The binder covers a surface of the anti-sigma F factor antagonist made of strands near its N-terminus, their adjoining loops and the helices on either side. Exposed backbone lies here among hydrophobic and acidic side chains.

Target sequence: MDISFDVIGKNMIITMEKELDHHNAEIVRNAADKYIYTNKITNIIFDFKKTIFMDSSGIGVILGRYKMVSTLGGKISVVNVRPEVERILLLSGLYKLIKKYESLEEALENENV

Starting antibody Fv: VH: QVQLVQSGAELKKPGSSVKVSCKASGYPRKFYSFNWVKQAPGQGLEWIGRIYHRLGDIHYNQDFKDKATLTVDKSTNTAYMELSSLRSEDTAVYYCARRYIGTDEDWGQGTLVTVSS VL: DIQMTQSPSTLSASVGDRVTITCKASENVFSNFSWYQQKPGKAPKLLIYGASKLQTGVPSRFSGSGSGTDFTLTISSLQPDDFATYYCGQYFGDSLTFGQGTKVEVK

Here is the predicted structure of the unmutated complex.
């Protein structure tokens, strides 16, 4: 079971599976960067509803995409964060840079794409 | 009970235009798209484009960007597709489909457009 | 443009048979992939989305597998209601492309 990528306005919604590790981080990078470079998106929303694990590669891909979209005035958001991933995001300091929402619909309303 | 109801069959002359409607009801989500699909007689499915109900963003299949115009009326929850400069090869059944982030997808009953002199 | 190549074009089968249909994408579409069923005179019906996830109300004899470029629809034991045309589709990013279709007909 793999990752899916949807575009709504200037938002890319990345529906993650069980893990965000070094392999899946490369997949996210390849799919997202094409759309950022062509200005098709400026925001990324990670949907972690199925995600129970994240390592330093996952933190790195989120941070890297944050730096890229920030130069375009865009944002990174996360939704449906489970306790396992919540702890990792909190401890990594990523919440200083990214925004958590409780649902995809909430994120889309607040990102005003 | 989710429904997409399309307007009725159209018989048109070459060079004219047609506007097909697709009215949605019963769907609880806000952020979905209307997708339009062409199926010529005896042929497969060909995506025309999509319009997001709430956002209004439109993505066209390049092959249809000069043929089709997509709009939405948010107050009636109705999507429209207008086909211009009709030709015989535009004869087809046209479907609308409603889709939310790859999890739900409902299809209208189809609208037959016949272009004949 | 992402092209979807579906095979076979036509498949003859009997009730109870295991049926396999394949679809190949010209580019990586990840898990942004669906299978559809269409009967004559009817709109297409979504069977599987996300490459392997069954749509609500679809019988469990239908299954999907694959990711990236190579995808498979399997009907574990064909039923009379399953004689139809099947389409694959990709929905990666901002586009949507369908395969040419596979007609499953009575042997």
């Amino acid at each position: 079971m793999d990752i899916s990528f949807d575009v709504i306005g200037k938002n890319m919604i990345i529906t993650m599976e069980k893990e965000l590790d070094h392999h899946n981080a490369e997949i996210v990078r390849n799919a997202a960067d094409k759309y950022i470079y062509t200005n098709k998106i400026t925001n990324i929303i990670f949907d972690f509803k199925k995600t129970i694990f994240m390592d330093s590669s996952g933190i790195g891909v989120i941070l890297g995409r944050y730096k890229m979209v920030s130069t375009l005035g865009g944002k990174i958001s996360v939704v449906n964060v489970r306790p396992e991933v919540e702890r990792i995001l909190l401890l990594s300091g990523l919440y200083k840079l990214i925004k958590k929402y409780e649902s995809l619909e909430e994120a889309l309303e607040n990102e005003n794409v | 009970q989710v429904q997409l109801v399309q307007s009725g069959a159209e018989l048109k002359k070459p060079g004219s235009s047609v506007k097909v409607s697709c009215k949605a009801s019963g769907y609880p989500r806000k952020f979905y798209s209307f997708n339009w699909v062409k199926q010529a007689p005896g042929q497969g499915l060909e995506w025309i484009g999509r319009i997001y109900h709430r956002l209004g963003d439109i993505h066209y299949n390049q092959d249809f960007k000069d043929k089709a115009t997509l709009t939405v009326d948010k107050s009636t929850n109705t999507a429209y597709m207008e086909l211009s400069s009709l030709r015989s090869e535009d004869t087809a059944v046209y479907y609308c489909a409603r889709r939310y982030i790859g999890t739900d997808e409902d299809w209208g009953q189809g609208t037959l457009v016949t272009v004949s002199s | 443009d992402i092209q979807m190549t579906q095979s076979p074009s036509t498949l003859s089968a009997s009730v109870g048979d295991r049926v396999t249909i394949t679809c190949k994408a010209s580019e990586n579409v990840f898990s942004n992939f669906s299978w559809y069923q269409q009967k004559p005179g009817k709109a297409p019906k979504l069977l599987i989305y996300g490459a392997s996830k069954l749509q609500t109300g679809v019988p469990s004899r239908f299954s999907g597998s694959g990711s990236g470029t190579d995808f498979t629809l399997t009907i574990s034991s064909l039923q009379p209601d399953d004689f139809a045309t099947y389409y694959c589709g990709q929905y990666f990013g901002d586009s949507l492309t369908f395969g040419q279709g596979t007609k499953v007909e009575v042997k």

Numbering runs sequentially along each chain rather than following an antibody scheme. Binder residues are marked heavy or light, and all others belong to the target. Every structure and outcome here comes from computation, with nothing measured in an assay. Each design is built on the current lead and compared with it, beginning with the starting Fv.

Do heavy R54K and heavy D57N together strengthen, weaken or preserve predicted binding? They strengthen it, by this estimate. In CDR-H2, heavy R54 has no steady partner, whereas the lysine forms salt bridges with the target's helical E105 and E109. Heavy 57 trades a hydrogen bond to the G9 backbone for one to N112 and rests against I8. Removing a negative charge near an acidic helix plausibly helps, though neither mutation is tested alone. Both carry forward into the new lead.

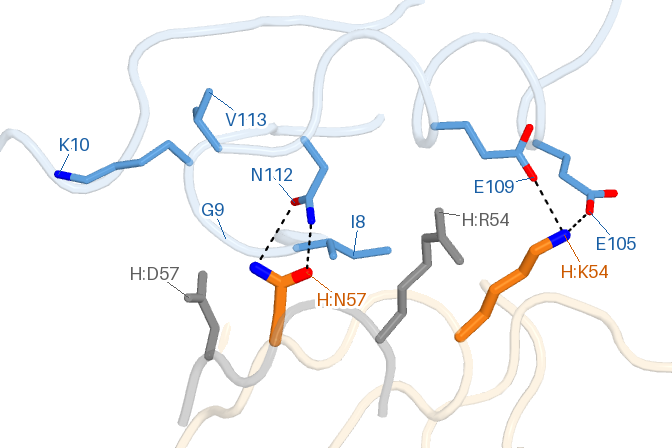
Heavy R54K and D57N near target I8, G9, E105, E109 and N112, with old side chains gray, new ones orange and target residues blue. Each close-up shows one of several predicted models, with close polar atoms joined by dashes; the discussion ignores those that don't recur across predictions.

Is heavy G102Y worth synthesizing for tighter binding? Probably not; predicted binding looks about the same. The CDR-H3 glycine only grazes D6, while tyrosine hydrogen-bonds to D47 and leans on L104. Elsewhere, light K53 loses its salt bridge to E17, so gains and losses may cancel. The current lead stays.

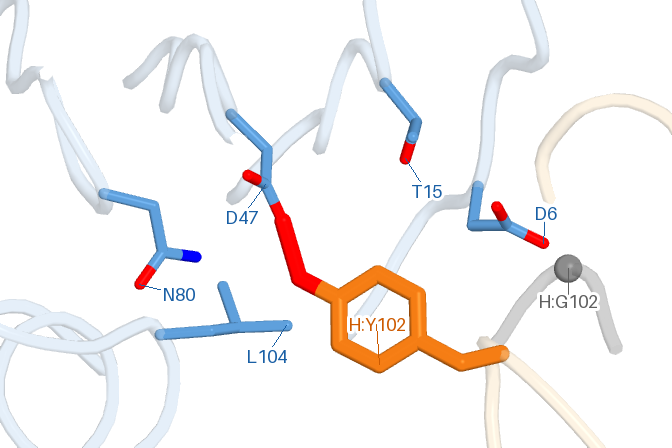
Heavy G102Y with target D6, D47 and L104.

Do heavy H59V and light E27Y improve complementarity at the interface? No, modelled binding worsens. Valine cannot make the hydrogen bond from heavy H59, in CDR-H2, to the G9 backbone. In CDR-L1, tyrosine still touches K34 but gives up the glutamate's salt bridge. Light D94 also loses its polar links to Y35 and K40. Either mutation could be responsible, and both are dropped.

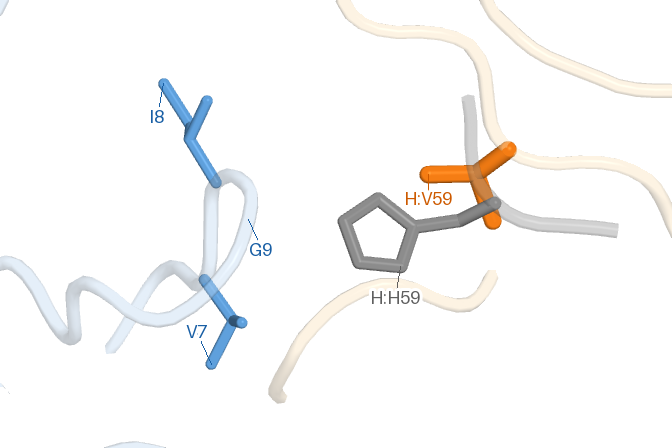
Heavy H59V beside target V7, I8 and G9.

Is binding preserved with heavy N57L? No, it is predicted to fall. Leucine keeps the contact with I8 but has no amide to bond with N112, and light D94 again loses its bonds to Y35 and K40. A neutral polar group may suit this loop-facing position better, so asparagine remains.

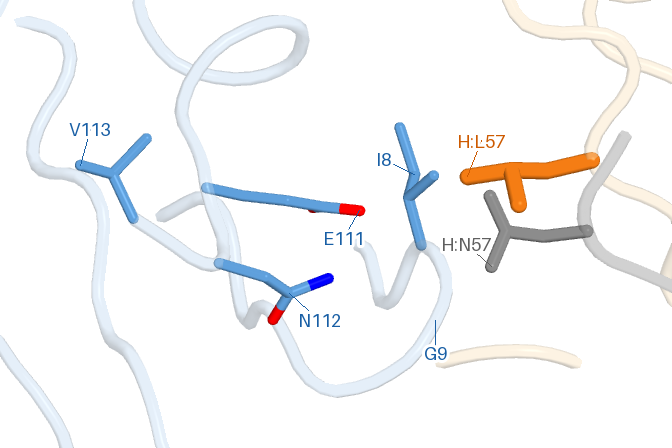
Heavy N57L with target I8, G9 and N112.

What is the best estimate for heavy I101L: stronger, weaker or unchanged binding? Stronger, by this estimate. Both side chains lie against D6 from CDR-H3, and the only added contact is between light N32 and F5. Moving the branch point outward may ease the fit, but the contacts do not really explain the gain. This design becomes the current lead.

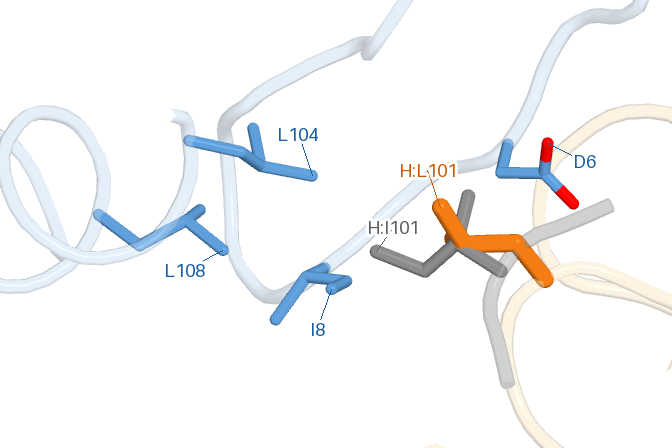
Heavy I101L among target D6, I8, L104 and L108.

Would light D94N be worth making in pursuit of higher affinity? No, it is expected to bind far worse. The CDR-L3 aspartate nestles against V7 and Y35, hydrogen-bonds to Y35 and pairs with K40. Asparagine, similar in shape but uncharged, engages N39 instead, and neighbouring light G93 loses its backbone bond to F5. The carboxylate seems to help position the loop, and it is kept.

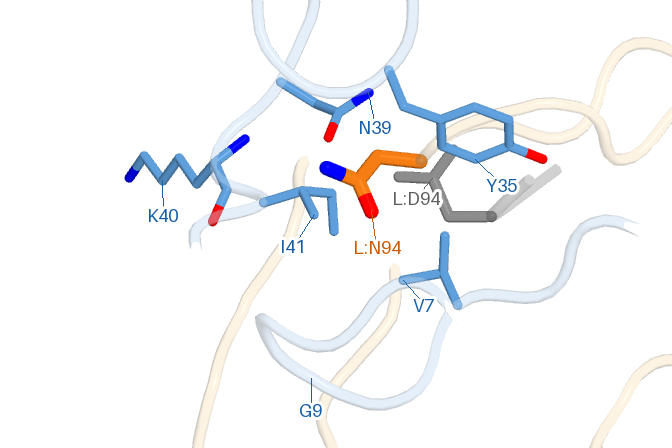
Light D94N with target V7, Y35, N39 and K40.

Does light G93E make for a better-matched interface? No, computed binding worsens. This CDR-L3 glycine forms backbone-to-backbone hydrogen bonds with F5 and V7 on the target strand. Glutamate loses both and only brushes Y35 and N39. A charge is probably unwelcome beside these hydrophobic side chains, and the lead is unchanged.

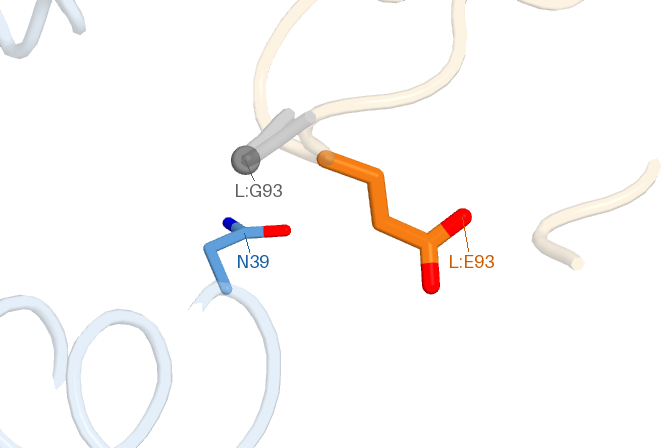
Light G93E near target N39, with the old binder laid onto the new pose.

Does binding survive light F92Y combined with light G93Y? It is greatly reduced in the prediction. Tyrosine at light 92 retains the contacts with F5, A31 and Y35 and adds a hydrogen bond to the A31 backbone. Tyrosine at light 93 meets Y35 but forfeits both backbone bonds to the strand. That loss is a plausible cause, although the two mutations cannot be separated. Neither is kept.

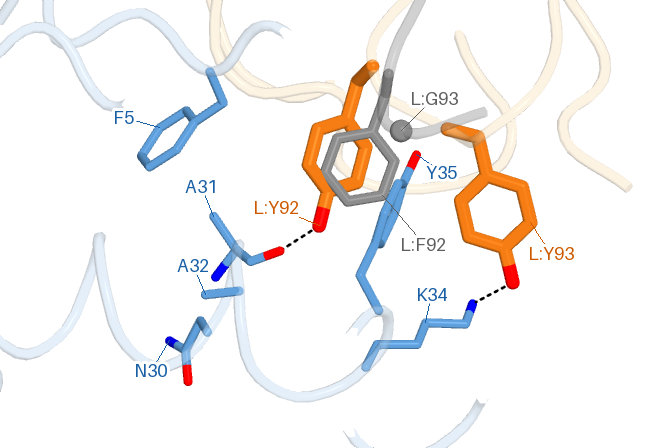
Light F92Y and G93Y with target F5, A31 and Y35, the old binder laid onto the new pose.

Do heavy K54N and light K53F raise, lower or maintain estimated binding? They lower it sharply. Heavy 54 gives up its salt bridges to E105 and E109. Light K53, in CDR-L2, touches D2 and pairs with E17, while phenylalanine finds no steady partner. Escaping the like charge of K50 apparently does not compensate, and light G93 also loses its strand bonds. The pair suggests that positive charge suits this acidic surface, and both lysines stay.

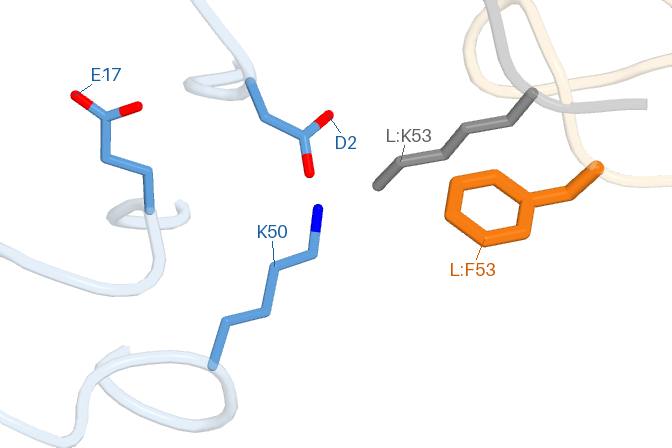
Light K53F with target D2, E17 and K50.

Does the variant with light N32D and light Y91F merit synthesis as a tighter binder? No, it probably binds far worse, and the modelled pose shifts. Light N32, in CDR-L1, lies along S4 and F5 and bonds to the F5 backbone; aspartate bonds to Y35 instead. Light 91, in CDR-L3, loses its faint touch on F5 and D6. An acid near D6, lacking the amide's hydrogen-bond donor, may be the problem, but this pair cannot prove it. Both are set aside.

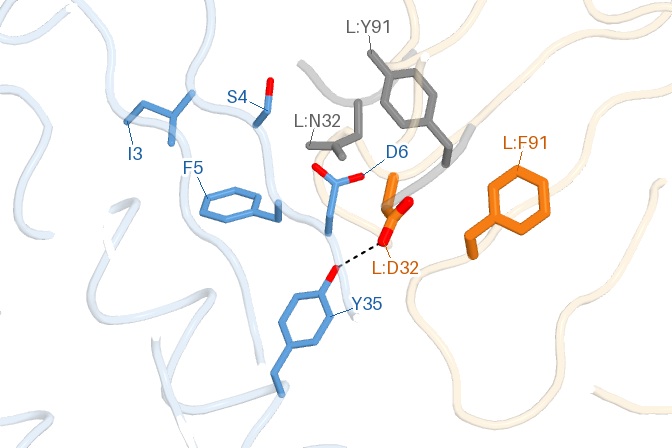
Light N32D and Y91F with target S4, F5, D6 and Y35.

Does light F30L improve the fit to the target? No, predicted binding declines. The CDR-L1 ring spans F5 on the strand and I27, N30 and A31 on the helix side. Leucine keeps F5 and I27 and reaches I3, but lets go of N30 and A31, and light F92 also leaves A31. The broader ring likely fills this groove better, so it stays.

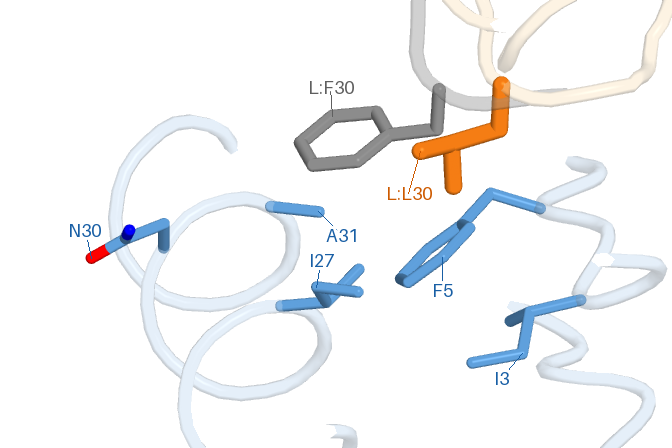
Light F30L among target I3, F5, I27, N30 and A31.

Is binding retained with light Y91P? No, the model predicts a large drop. The tyrosine only skims F5 and D6, and proline has no steady contact. Heavy N57, light S31 and light F92 each lose a contact too. Direct contacts explain little, so proline may be distorting CDR-L3 or removing support within the antibody. The current lead stands.

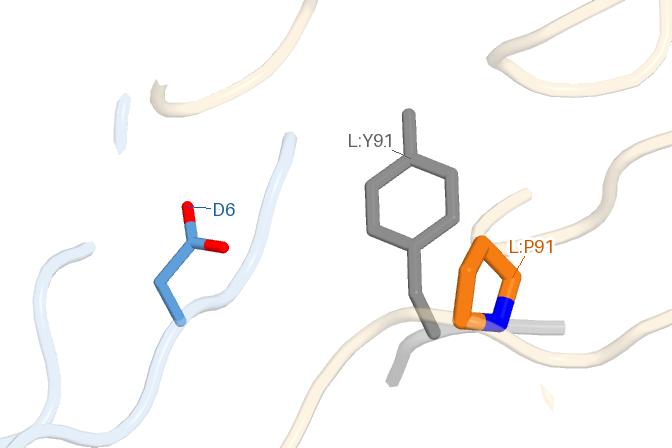
Light Y91P near target D6.

Does heavy L101N strengthen, weaken or preserve binding in the model? It weakens it, by this estimate. Asparagine touches L104 in place of D6, and heavy Y100 gains a contact with E105. A polar amide may be a poor match for the nearby hydrophobic I8 and L104. Leucine is retained.

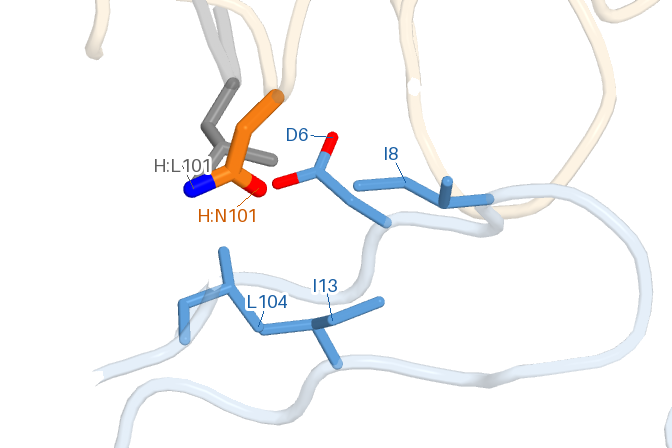
Heavy L101N with target D6, I8 and L104.

Is light S52P with light D94N a good candidate to make for tighter binding? No, it is predicted to bind much more weakly. Proline removes the slight CDR-L2 contact with D2. Asparagine again abandons V7, Y35 and K40 for N39, and the light G93 bond to F5 disappears. Light D94N alone gives a similarly large predicted loss, so the proline's role is unclear. Neither carries forward.

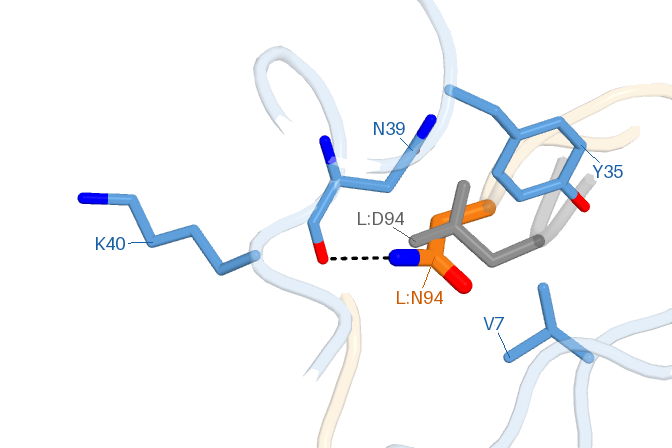
Light D94N with target V7, Y35, N39 and K40.

Does light G93L improve complementarity with the target? Yes, predicted binding improves. Leucine keeps the backbone bond to F5, loses the one to V7, and settles its side chain among F5, V7, M12 and Y35. Glutamate and tyrosine lose both bonds, so this hollow seems to accept a medium-sized aliphatic group that leaves the backbone close to the strand. This design is the new lead.

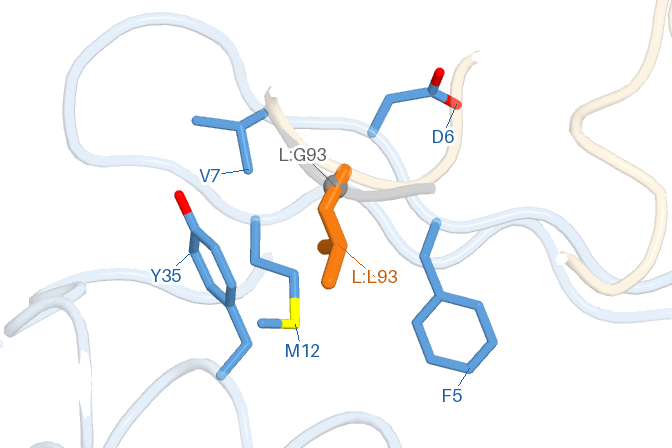
Light G93L among target F5, V7, M12 and Y35.

Is binding preserved with light N32L and light D94R? No, it is computed to be far weaker, and the variant's placement is too uncertain to assign contacts. In the current lead, light N32 bonds to the F5 backbone and D6, while light D94 bonds to Y35. Leucine cannot make those side-chain bonds, and arginine reverses a charge near K40. Either could matter, and both are discarded.

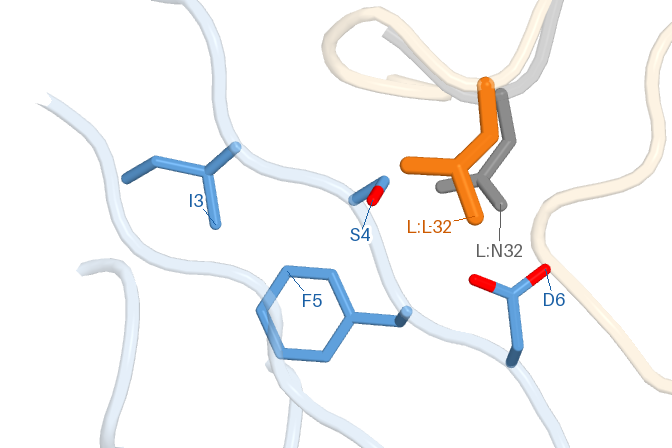
Light N32L with target S4, F5 and D6, the variant laid onto the earlier design's pose.

Is heavy L101R expected to strengthen, weaken or preserve binding? Weaken, by this estimate. Leucine lies against D6, I8 and L104. Arginine keeps I8 and L104, forms salt bridges with D6 and D47, and hydrogen-bonds to T15. The added contacts do not account for the decline; stripping water from a charged group may cost more than they return. Leucine stays.

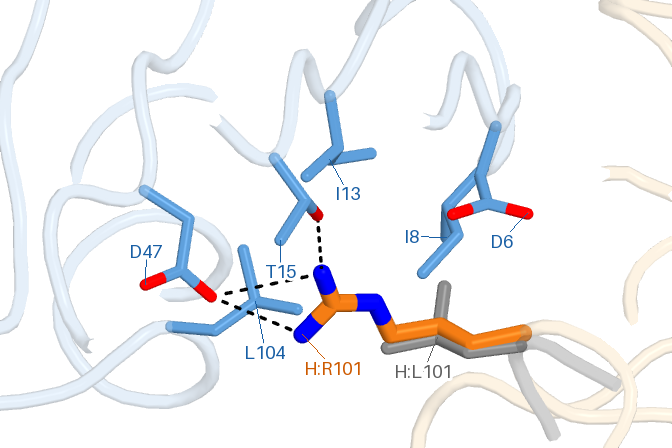
Heavy L101R with target D6, I8, T15, D47 and L104.

The best design overall carries heavy R54K, heavy D57N, heavy I101L and light G93L. Its modelled interface is confident, and it is predicted to bind far better than the starting Fv.

Final antibody Fv: VH: QVQLVQSGAELKKPGSSVKVSCKASGYPRKFYSFNWVKQAPGQGLEWIGRIYHKLGNIHYNQDFKDKATLTVDKSTNTAYMELSSLRSEDTAVYYCARRYLGTDEDWGQGTLVTVSS VL: DIQMTQSPSTLSASVGDRVTITCKASENVFSNFSWYQQKPGKAPKLLIYGASKLQTGVPSRFSGSGSGTDFTLTISSLQPDDFATYYCGQYFLDSLTFGQGTKVEVK

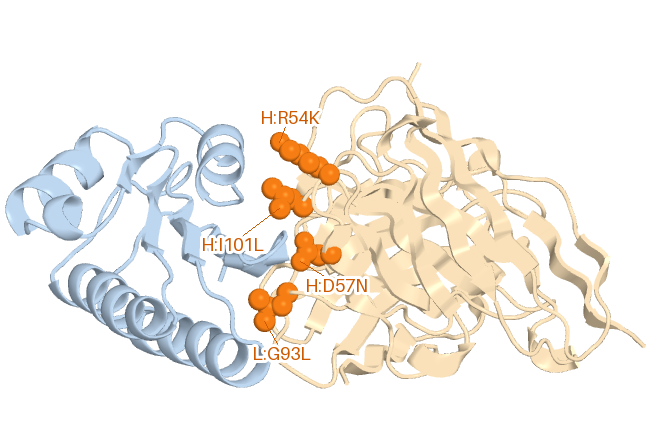
The final complex, with the target pale blue, the binder pale orange and side chains that differ from the start as orange spheres.

What does this target want from a binder? The predictions favor a grip on its N-terminal strand, with light N32 and light L93 bonding to the F5 backbone and heavy Y52 to that of V7. Around this they favor well-fitted hydrophobic groups: an aromatic ring at light 30 between F5 and the helix, leucine at light 93 among V7, M12 and Y35, and leucine at heavy 101 against I8 and L104. Polar positions do best with aspartate at light 94 beside Y35 and asparagine at heavy 57, while basic heavy R29, K30 and K54 meet the acidic E105 and E109.

The predictions argue against polar or charged groups at heavy 101, glutamate at light 93, proline at light 91 and losing the acid at light 94. With less certainty, since these come from paired mutations, they disfavor tyrosine at light 93, replacing light N32, and removing the lysines at heavy 54 and light 53.